Mutating an antibody Fv against a Chloroflexota pyridoxamine 5'-phosphate oxidase family protein

Target sequence: MSNRLATAKNIWVATVRPDGRPHLAPVWFVTANGHWYFVTDPKSVKARNLHSNSRMALSLEDGNDPLVVEGEASPVQPSVEVIRLFKEKYDWDITTDTQYSKVYEVRVSRHLMGKE

Starting Fv, with heavy (HC) and light (LC) chains each numbered sequentially: VH: EVQLQESGPSLVKPSQTLSLTCSVTGVKISNQSVNWIRKFPGNKFEYMGYISSFANLYYNPSLKSRISFTRDTSKNQFYLKLNSVTTEDTATYYCAIPRQAIWGAGTTVTVSS VL: DVVMTQSPVSLPVSLGDQASISCRSSQSLSESDFYNNLHWFLQKPGQSPKLLIYKAQNLFSGVPDRFSGSGSGTDFTFKISRVEAEDLGVYFCFQTAFSGYTFGGGTKLEIK

Co-folded model of the target and the binder:
Amino acid sequence: MSNRLATAKNIWVATVRPDGRPHLAPVWFVTANGHWYFVTDPKSVKARNLHSNSRMALSLEDGNDPLVVEGEASPVQPSVEVIRLFKEKYDWDITTDTQYSKVYEVRVSRHLMGKE
Amino acid sequence: EVQLQESGPSLVKPSQTLSLTCSVTGVKISNQSVNWIRKFPGNKFEYMGYISSFANLYYNPSLKSRISFTRDTSKNQFYLKLNSVTTEDTATYYCAIPRQAIWGAGTTVTVSS
Amino acid sequence: DVVMTQSPVSLPVSLGDQASISCRSSQSLSESDFYNNLHWFLQKPGQSPKLLIYKAQNLFSGVPDRFSGSGSGTDFTFKISRVEAEDLGVYFCFQTAFSGYTFGGGTKLEIK
């Protein structure tokens, strides 16, 4: 069984603005030990939304083979394994990126659609 | 090896539009965000903004009414336009790719009548 | 805008000396209790800026270990333990903690 999470380029991340309006944006991601990780600009709309409301949802891109989960995103210092996975998947050393510097760990609470 | 090269006119007259190109080799720009930065005479740097790998935009509020960023992924190029230039826009203009920790060498633009 | 105040403006040294550069921000650059979004780069005449230290204290790949960074919040220091001829140029700090990233005014490292 191929691990589509290792090869999928993007996820779409749904967050909620302070006034309740939805926001949806794509990010690069990795998964490790049952958690999802993405990195964003600390001043992005999604980062500001998650500061006020950590609840979120994410989805892979293909609606014909969907994967949709709900969870909570918390800022973390990435482990060596997470750093390695981003380097492997995207040729990207996330530790030296001065713009995309905020790492989120998503702890999944529900699988809404699809299988990994 | 990843390389960035800025290009465009070295002299622009006041009130005209400055157009610059950042040409990228060694990576596909569909996977990159680009920052635009300029350096004024006297070593003063100003961050102009970015265009992300997903084509999201940020413009420095001081420039927002005059500036736009675009890209052409088929040519592997990023573009900057700055409208209604004045002599205060005289600077060396840089593009930089954060995920590669690399800047271009810069292109110097003089705004003079 | 976050004001970055860098000192000294000019730093004359002899080869082998220690060099120390200060960068102060008008607002805290701390991020989520983990790190500070303050960075140091060098620009030599006619060359691209080159990143040296990221997130206040971390040495960029390929940068000699005679370079170091320290500090947190609003006060940051960059040091060269033994200046070599290749280190001459203008050093800048910059912050990425806030939209509209801002830069220090530069410190020219030059031979006495």

All structures and binding effects here are model predictions, so experiments might show something different.

1. The binder with HC N31→K/LC Y101→L is predicted to bind less avidly than the reference, which for now is the starting Fv. HC N31, in CDR-H1, hydrogen-bonds to target K9 and rests against target W28, while LC Y101, in CDR-L3, contacts target Q99. The candidate has no reliable pose. A lysine facing K9 could be repelled and leucine could cover Q99 less well, but the two effects can't be separated.

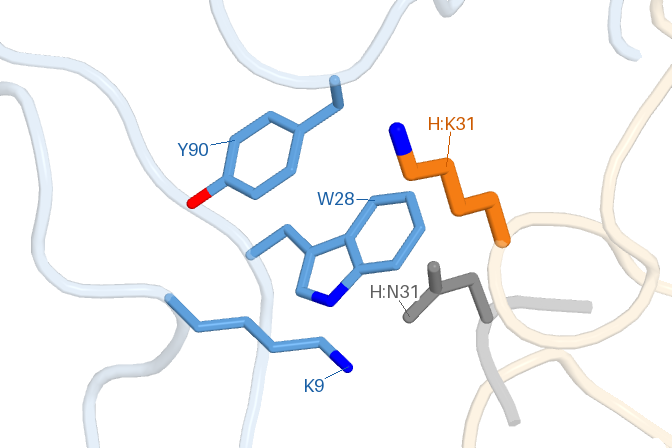
HC N31→K near target K9, W28 and Y90, with the old side chain gray, the new one orange and target residues blue. These views use one predicted model apiece and draw its polar contacts as dashes; some don't hold up in repeat predictions, and the text doesn't count them.

2. The computed affinity of the LC F34→L variant comes out behind the reference. This CDR-L1 phenylalanine lies across target P75, V76 and Q77. The leucine candidate can't be placed with confidence, but a smaller, branched side chain plausibly covers that stretch less well than a flat ring. F34 stays.

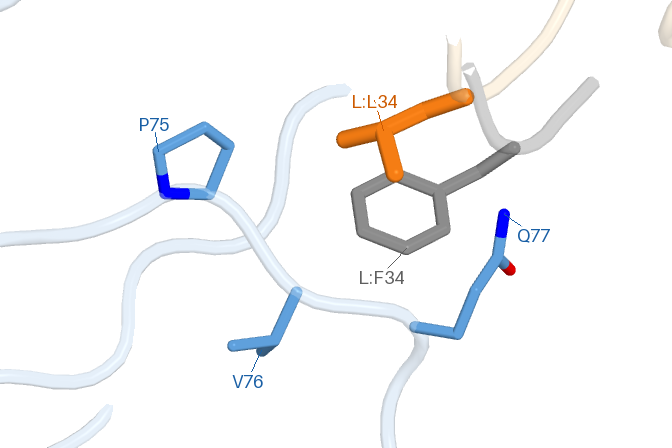
LC F34→L beside target P75, V76 and Q77.

3. Introduce HC N31→D and what you get is a predicted improvement in binding. Aspartate is nearly the same shape as asparagine, so it keeps the contact with target W28, and its charge turns the hydrogen bond to target K9 into a salt bridge. That likely explains the gain, and fits the idea that lysine was a poor match here in candidate 1. This becomes the reference.

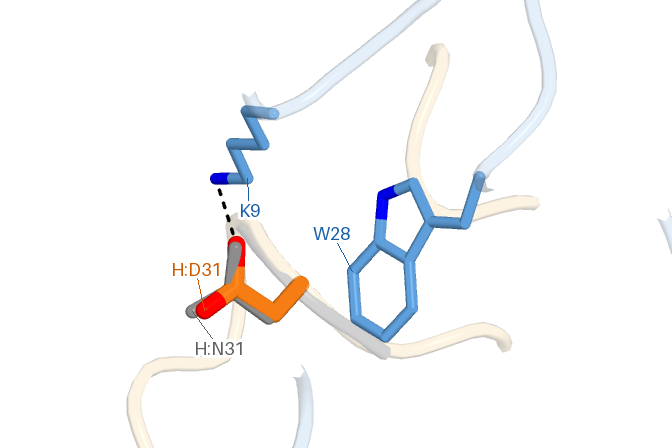
HC N31→D with target K9 and W28.

4. With HC R99→G, the binder is expected to hold the target less tightly than the reference. The CDR-H3 arginine lies against target W28 and W92, aromatic rings that suit its long chain and flat, charged tip. Glycine removes the side chain and may loosen the loop too. No dependable pose emerges, and arginine is kept.

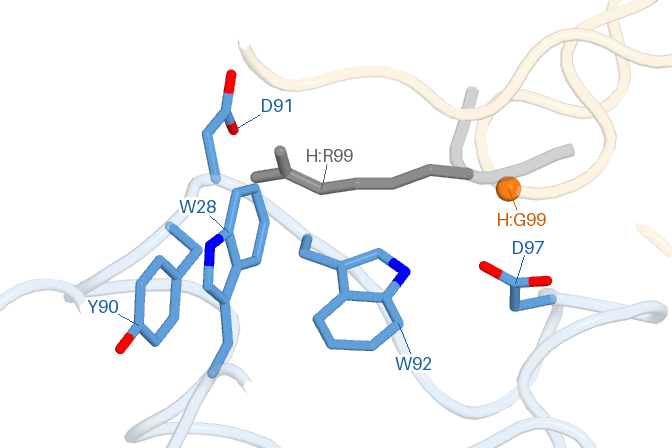
HC R99→G among target W28, Y90, D91, W92 and D97.

5. Set against the reference, the LC Y35→T variant comes out far behind in predicted affinity. In CDR-L1, the tyrosine sits against target S101 and hydrogen-bonds to its backbone. Threonine also carries a hydroxyl, but is probably much too short to put it in the same place. Its actual contacts are unknown because the pose is uncertain.

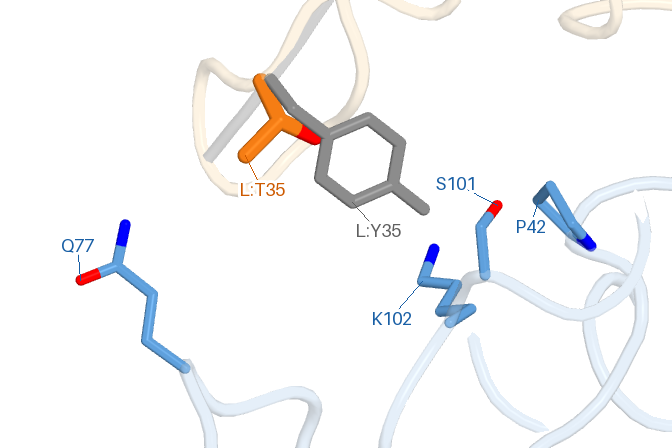
LC Y35→T laid onto the earlier design's pose, with target P42, Q77, S101 and K102.

6. Try LC Y35→R and you get a steep decline in modelled binding, again without a trustworthy pose. Arginine has the length threonine lacks and can donate hydrogen bonds, so reach alone seems insufficient. Taken together, the two candidates suggest that tyrosine's rigid ring and hydroxyl fit target S101 in a way neither replacement copies. Y35 remains.

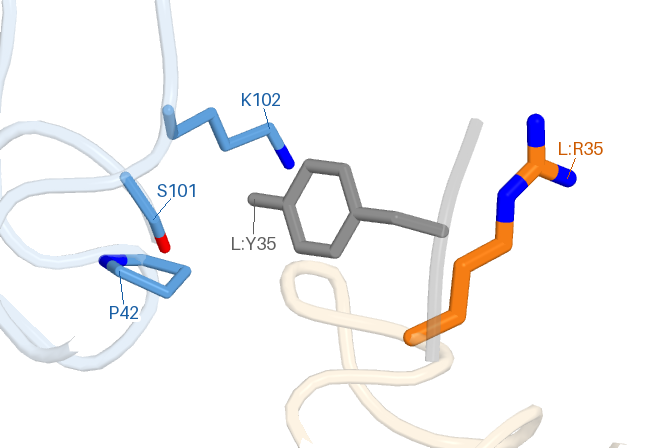
LC Y35→R laid onto the earlier design's pose, near target P42, S101 and K102.

7. The binder with LC N37→L should, by prediction, bind more avidly than the reference. Both side chains at this CDR-L1 position only graze target P42 and S101, and LC Y35 actually stops resting against S101. The contacts don't explain the gain, though a nonpolar residue might sit more comfortably near the proline or help shape the loop. Leucine is carried forward.

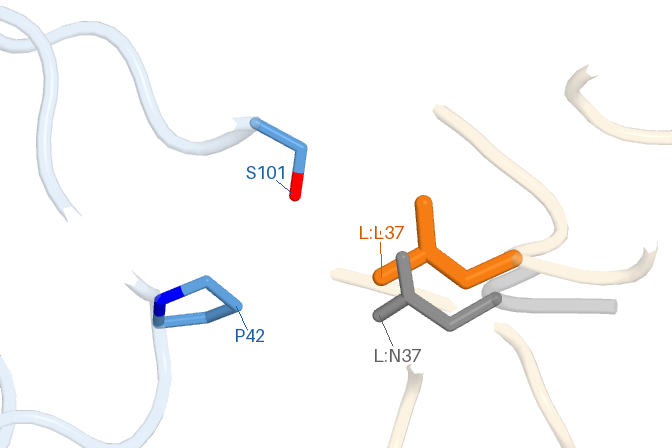
LC N37→L next to target P42 and S101.

8. Modelled affinity for the LC F60→L variant falls behind the reference. The CDR-L2 ring presses against target T96, in a helix, whereas leucine hardly reaches it. Nearby, LC K55 loses its hydrogen bond to the backbone of target T95, and LC Y54 gains one to T95. The new bond apparently doesn't make up for the losses, so F60 stays.

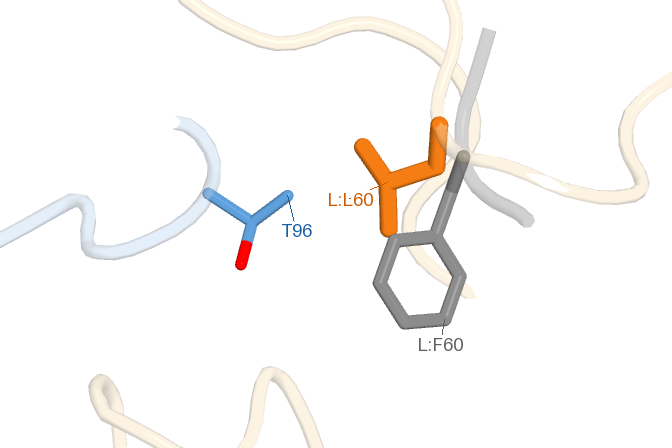
LC F60→L beside target T96.

9. Introduce LC A97→L and there is no real shift in predicted binding. The CDR-L3 alanine just brushes target K43, while the larger leucine settles against target P42. Perhaps the cost of accommodating it cancels the benefit; either way, an added contact doesn't guarantee a gain. The reference keeps alanine.

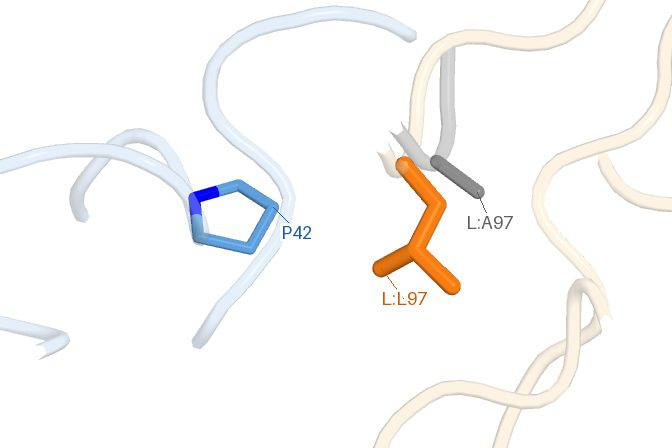
LC A97→L with target P42.

10. The HC R99→L binder is expected to bind far less avidly than the reference, and its pose is unresolved. You might think a hydrophobic residue would suit target W28 and W92, but leucine fares badly, as glycine did. Arginine's reach and charged tip probably matter, especially with target D91 and D97 nearby. The mutation is dropped.

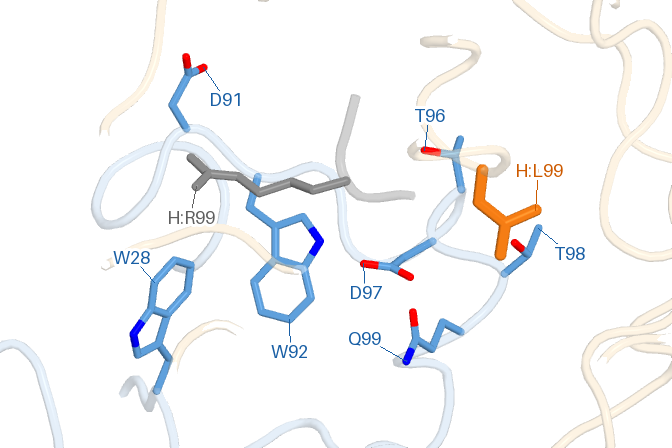
HC R99→L laid onto the earlier design's pose, with target W28, D91, W92, T96, D97, T98 and Q99.

11. For HC Y50→R, computed affinity comes out below the reference. The CDR-H2 tyrosine makes only glancing contact with target D41 and Q99, and arginine forms a salt bridge with D41. HC R99 also picks up target Y100, but HC F54 loses target V27. That lost hydrophobic contact, or the cost of stripping water from the charges, may outweigh the bridge. Y50 is retained.

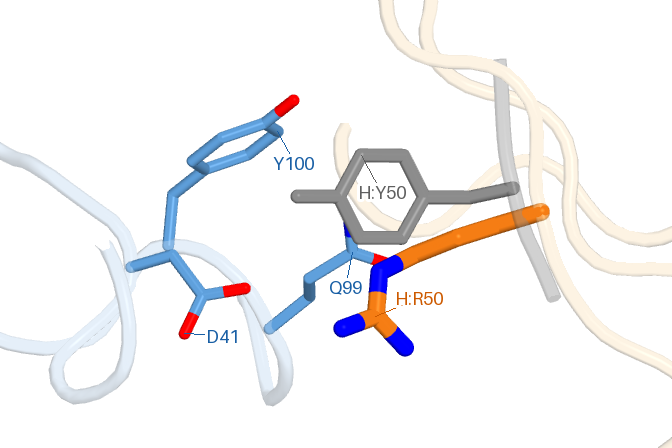
HC Y50→R near target D41, Q99 and Y100.

12. Put in HC S53→M/HC Q100→F and predicted binding improves. Neither original residue has a steady contact with the target. Methionine, in CDR-H2, now lies against target W28, a good partner for its flexible, sulfur-containing chain, while phenylalanine, in CDR-H3, only skims target D91. The methionine contact is easier to see, but neither mutation is tested alone, so the credit belongs to the pair. Both enter the reference.

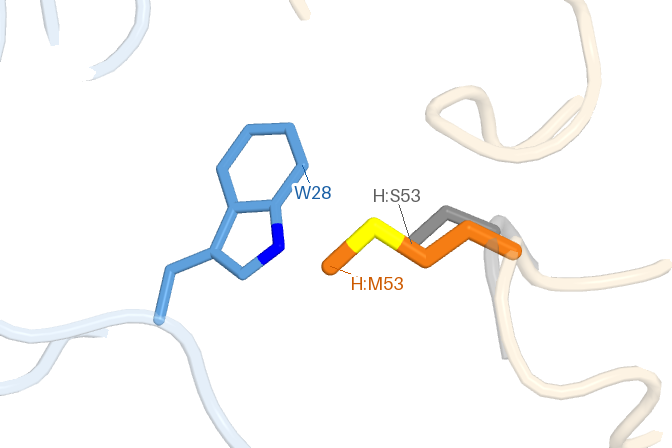
HC S53→M with target W28.

13. The binder carrying HC R99→Y/LC S99→E is predicted to bind much more weakly than the reference. By now HC R99 hydrogen-bonds to the backbone of target Y90 as well as contacting target W28 and W92. Tyrosine keeps W92 and adds target D97, but gives up W28 and the hydrogen bond. In CDR-L3, glutamate meets target K43 more closely than serine did, without forming a salt bridge. Elsewhere, HC F54 gains W28 and LC E31 loses its close fit against target K102. Earlier results make the lost arginine a suspect, although glutamate could contribute. Neither mutation is kept.

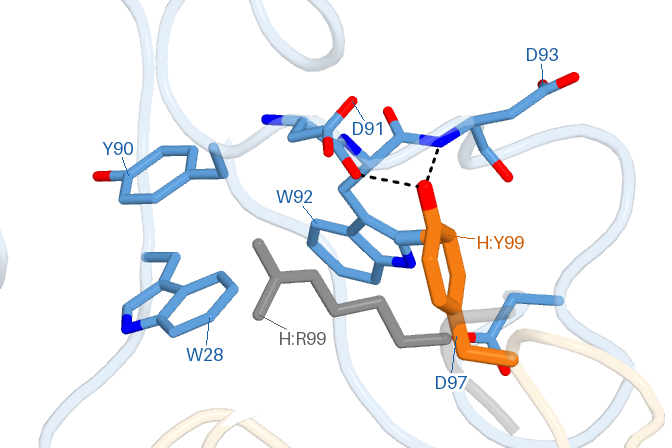
HC R99→Y among target W28, Y90, D91, W92, D93 and D97.

14. The HC F100→Q/LC Y54→F variant trails the reference in modelled affinity. The restored HC glutamine grazes target D91 just as phenylalanine does. LC position 54, in the framework, sits against target T95 and T96 with or without its hydroxyl. These contacts don't account for the decline, and it can't be pinned on either mutation. The reference is unchanged.

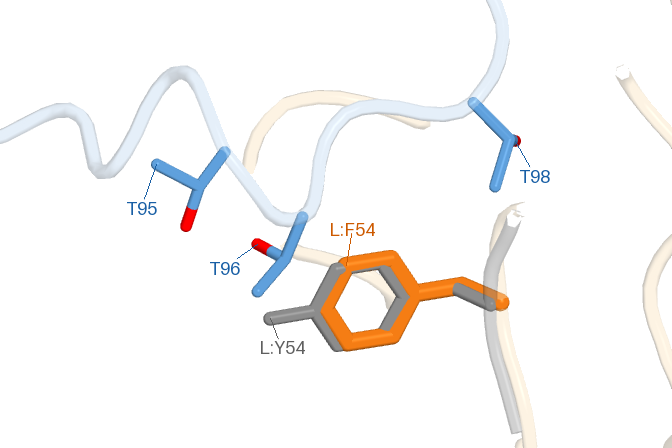
LC Y54→F beside target T95, T96 and T98.

15. Make the LC S32→D mutation and you get a gain in computed binding. The CDR-L1 serine hydrogen-bonds to target K102, whereas aspartate forms a salt bridge with it and also contacts target P75. Neighboring LC E31 no longer rests against K102, but the exchange appears worthwhile. As in candidate 3, a neutral partner of a target lysine has become an acidic one. This is the new reference.

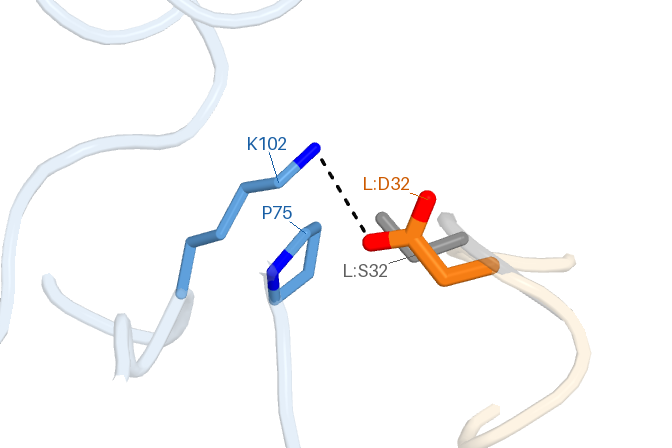
LC S32→D with target P75 and K102.

16. With HC A101→K, the binder is expected to be far less avid than the reference. The CDR-H3 alanine has no persistent target contact. Lysine reaches target T96 and hydrogen-bonds to it, while LC D32 loses target P75. Those changes alone hardly explain so large a drop; a long, charged side chain here may disturb the loop or the way the Fv sits. Alanine stays.

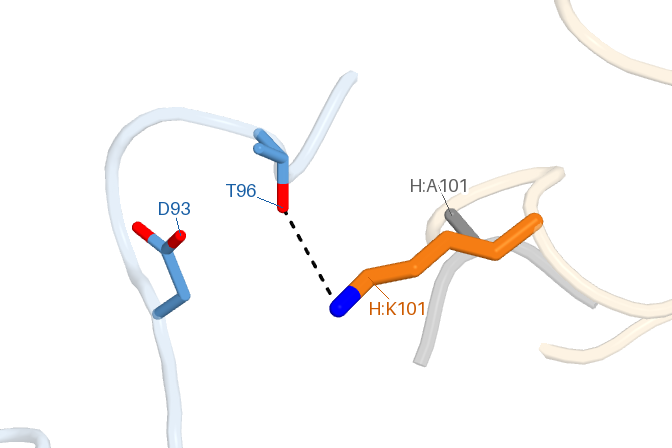
HC A101→K near target D93 and T96.

The best design overall is candidate 15, carrying HC N31→D/HC S53→M/HC Q100→F/LC S32→D/LC N37→L. It is predicted to bind far better than the starting Fv, with moderate confidence in the modelled interface.

Final sequence: VH: EVQLQESGPSLVKPSQTLSLTCSVTGVKISDQSVNWIRKFPGNKFEYMGYISMFANLYYNPSLKSRISFTRDTSKNQFYLKLNSVTTEDTATYYCAIPRFAIWGAGTTVTVSS VL: DVVMTQSPVSLPVSLGDQASISCRSSQSLSEDDFYNLLHWFLQKPGQSPKLLIYKAQNLFSGVPDRFSGSGSGTDFTFKISRVEAEDLGVYFCFQTAFSGYTFGGGTKLEIK

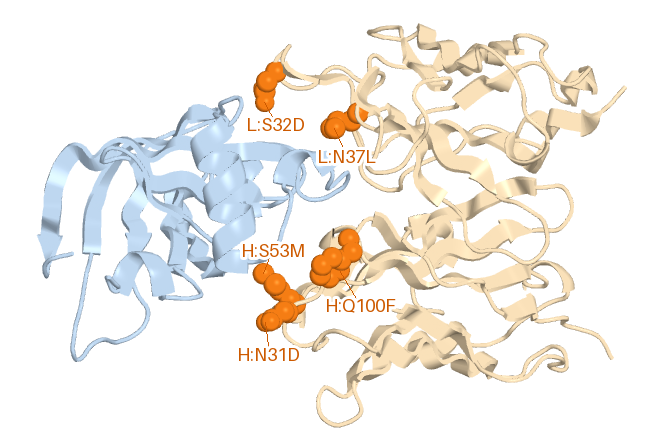
The whole final complex, with the target pale blue, the binder pale orange and side chains that differ from the start as orange spheres.

For this target, the predictions favor aspartates at HC 31 and LC 32, facing target K9 and K102, and arginine at HC 99 against target W28 and W92. They favor aromatic rings at LC 34, along target P75 to Q77, and at LC 60, on target T96. Tyrosine is preferred at LC 35, although its contact with target S101 is not evident in the final model. Leucine at LC 37 and the HC M53/F100 pair also help, for less certain reasons.

The rest of the modelled interface includes HC F54 on target N10, P26 and V27, and LC Y54 and K55 at target T95. HC S33, N35 and P98 join LC H39, T96 and Y101 around the target loop from T98 to Y100. None of these positions is tested alone.

The predictions argue against replacing HC R99, trading LC F34 or F60 for leucine, and putting arginine at HC 50 or lysine at HC 101. Those last two each make a new polar contact yet lower predicted binding, whereas the favored salt bridges both form where a hydrogen bond to the same lysine already existed.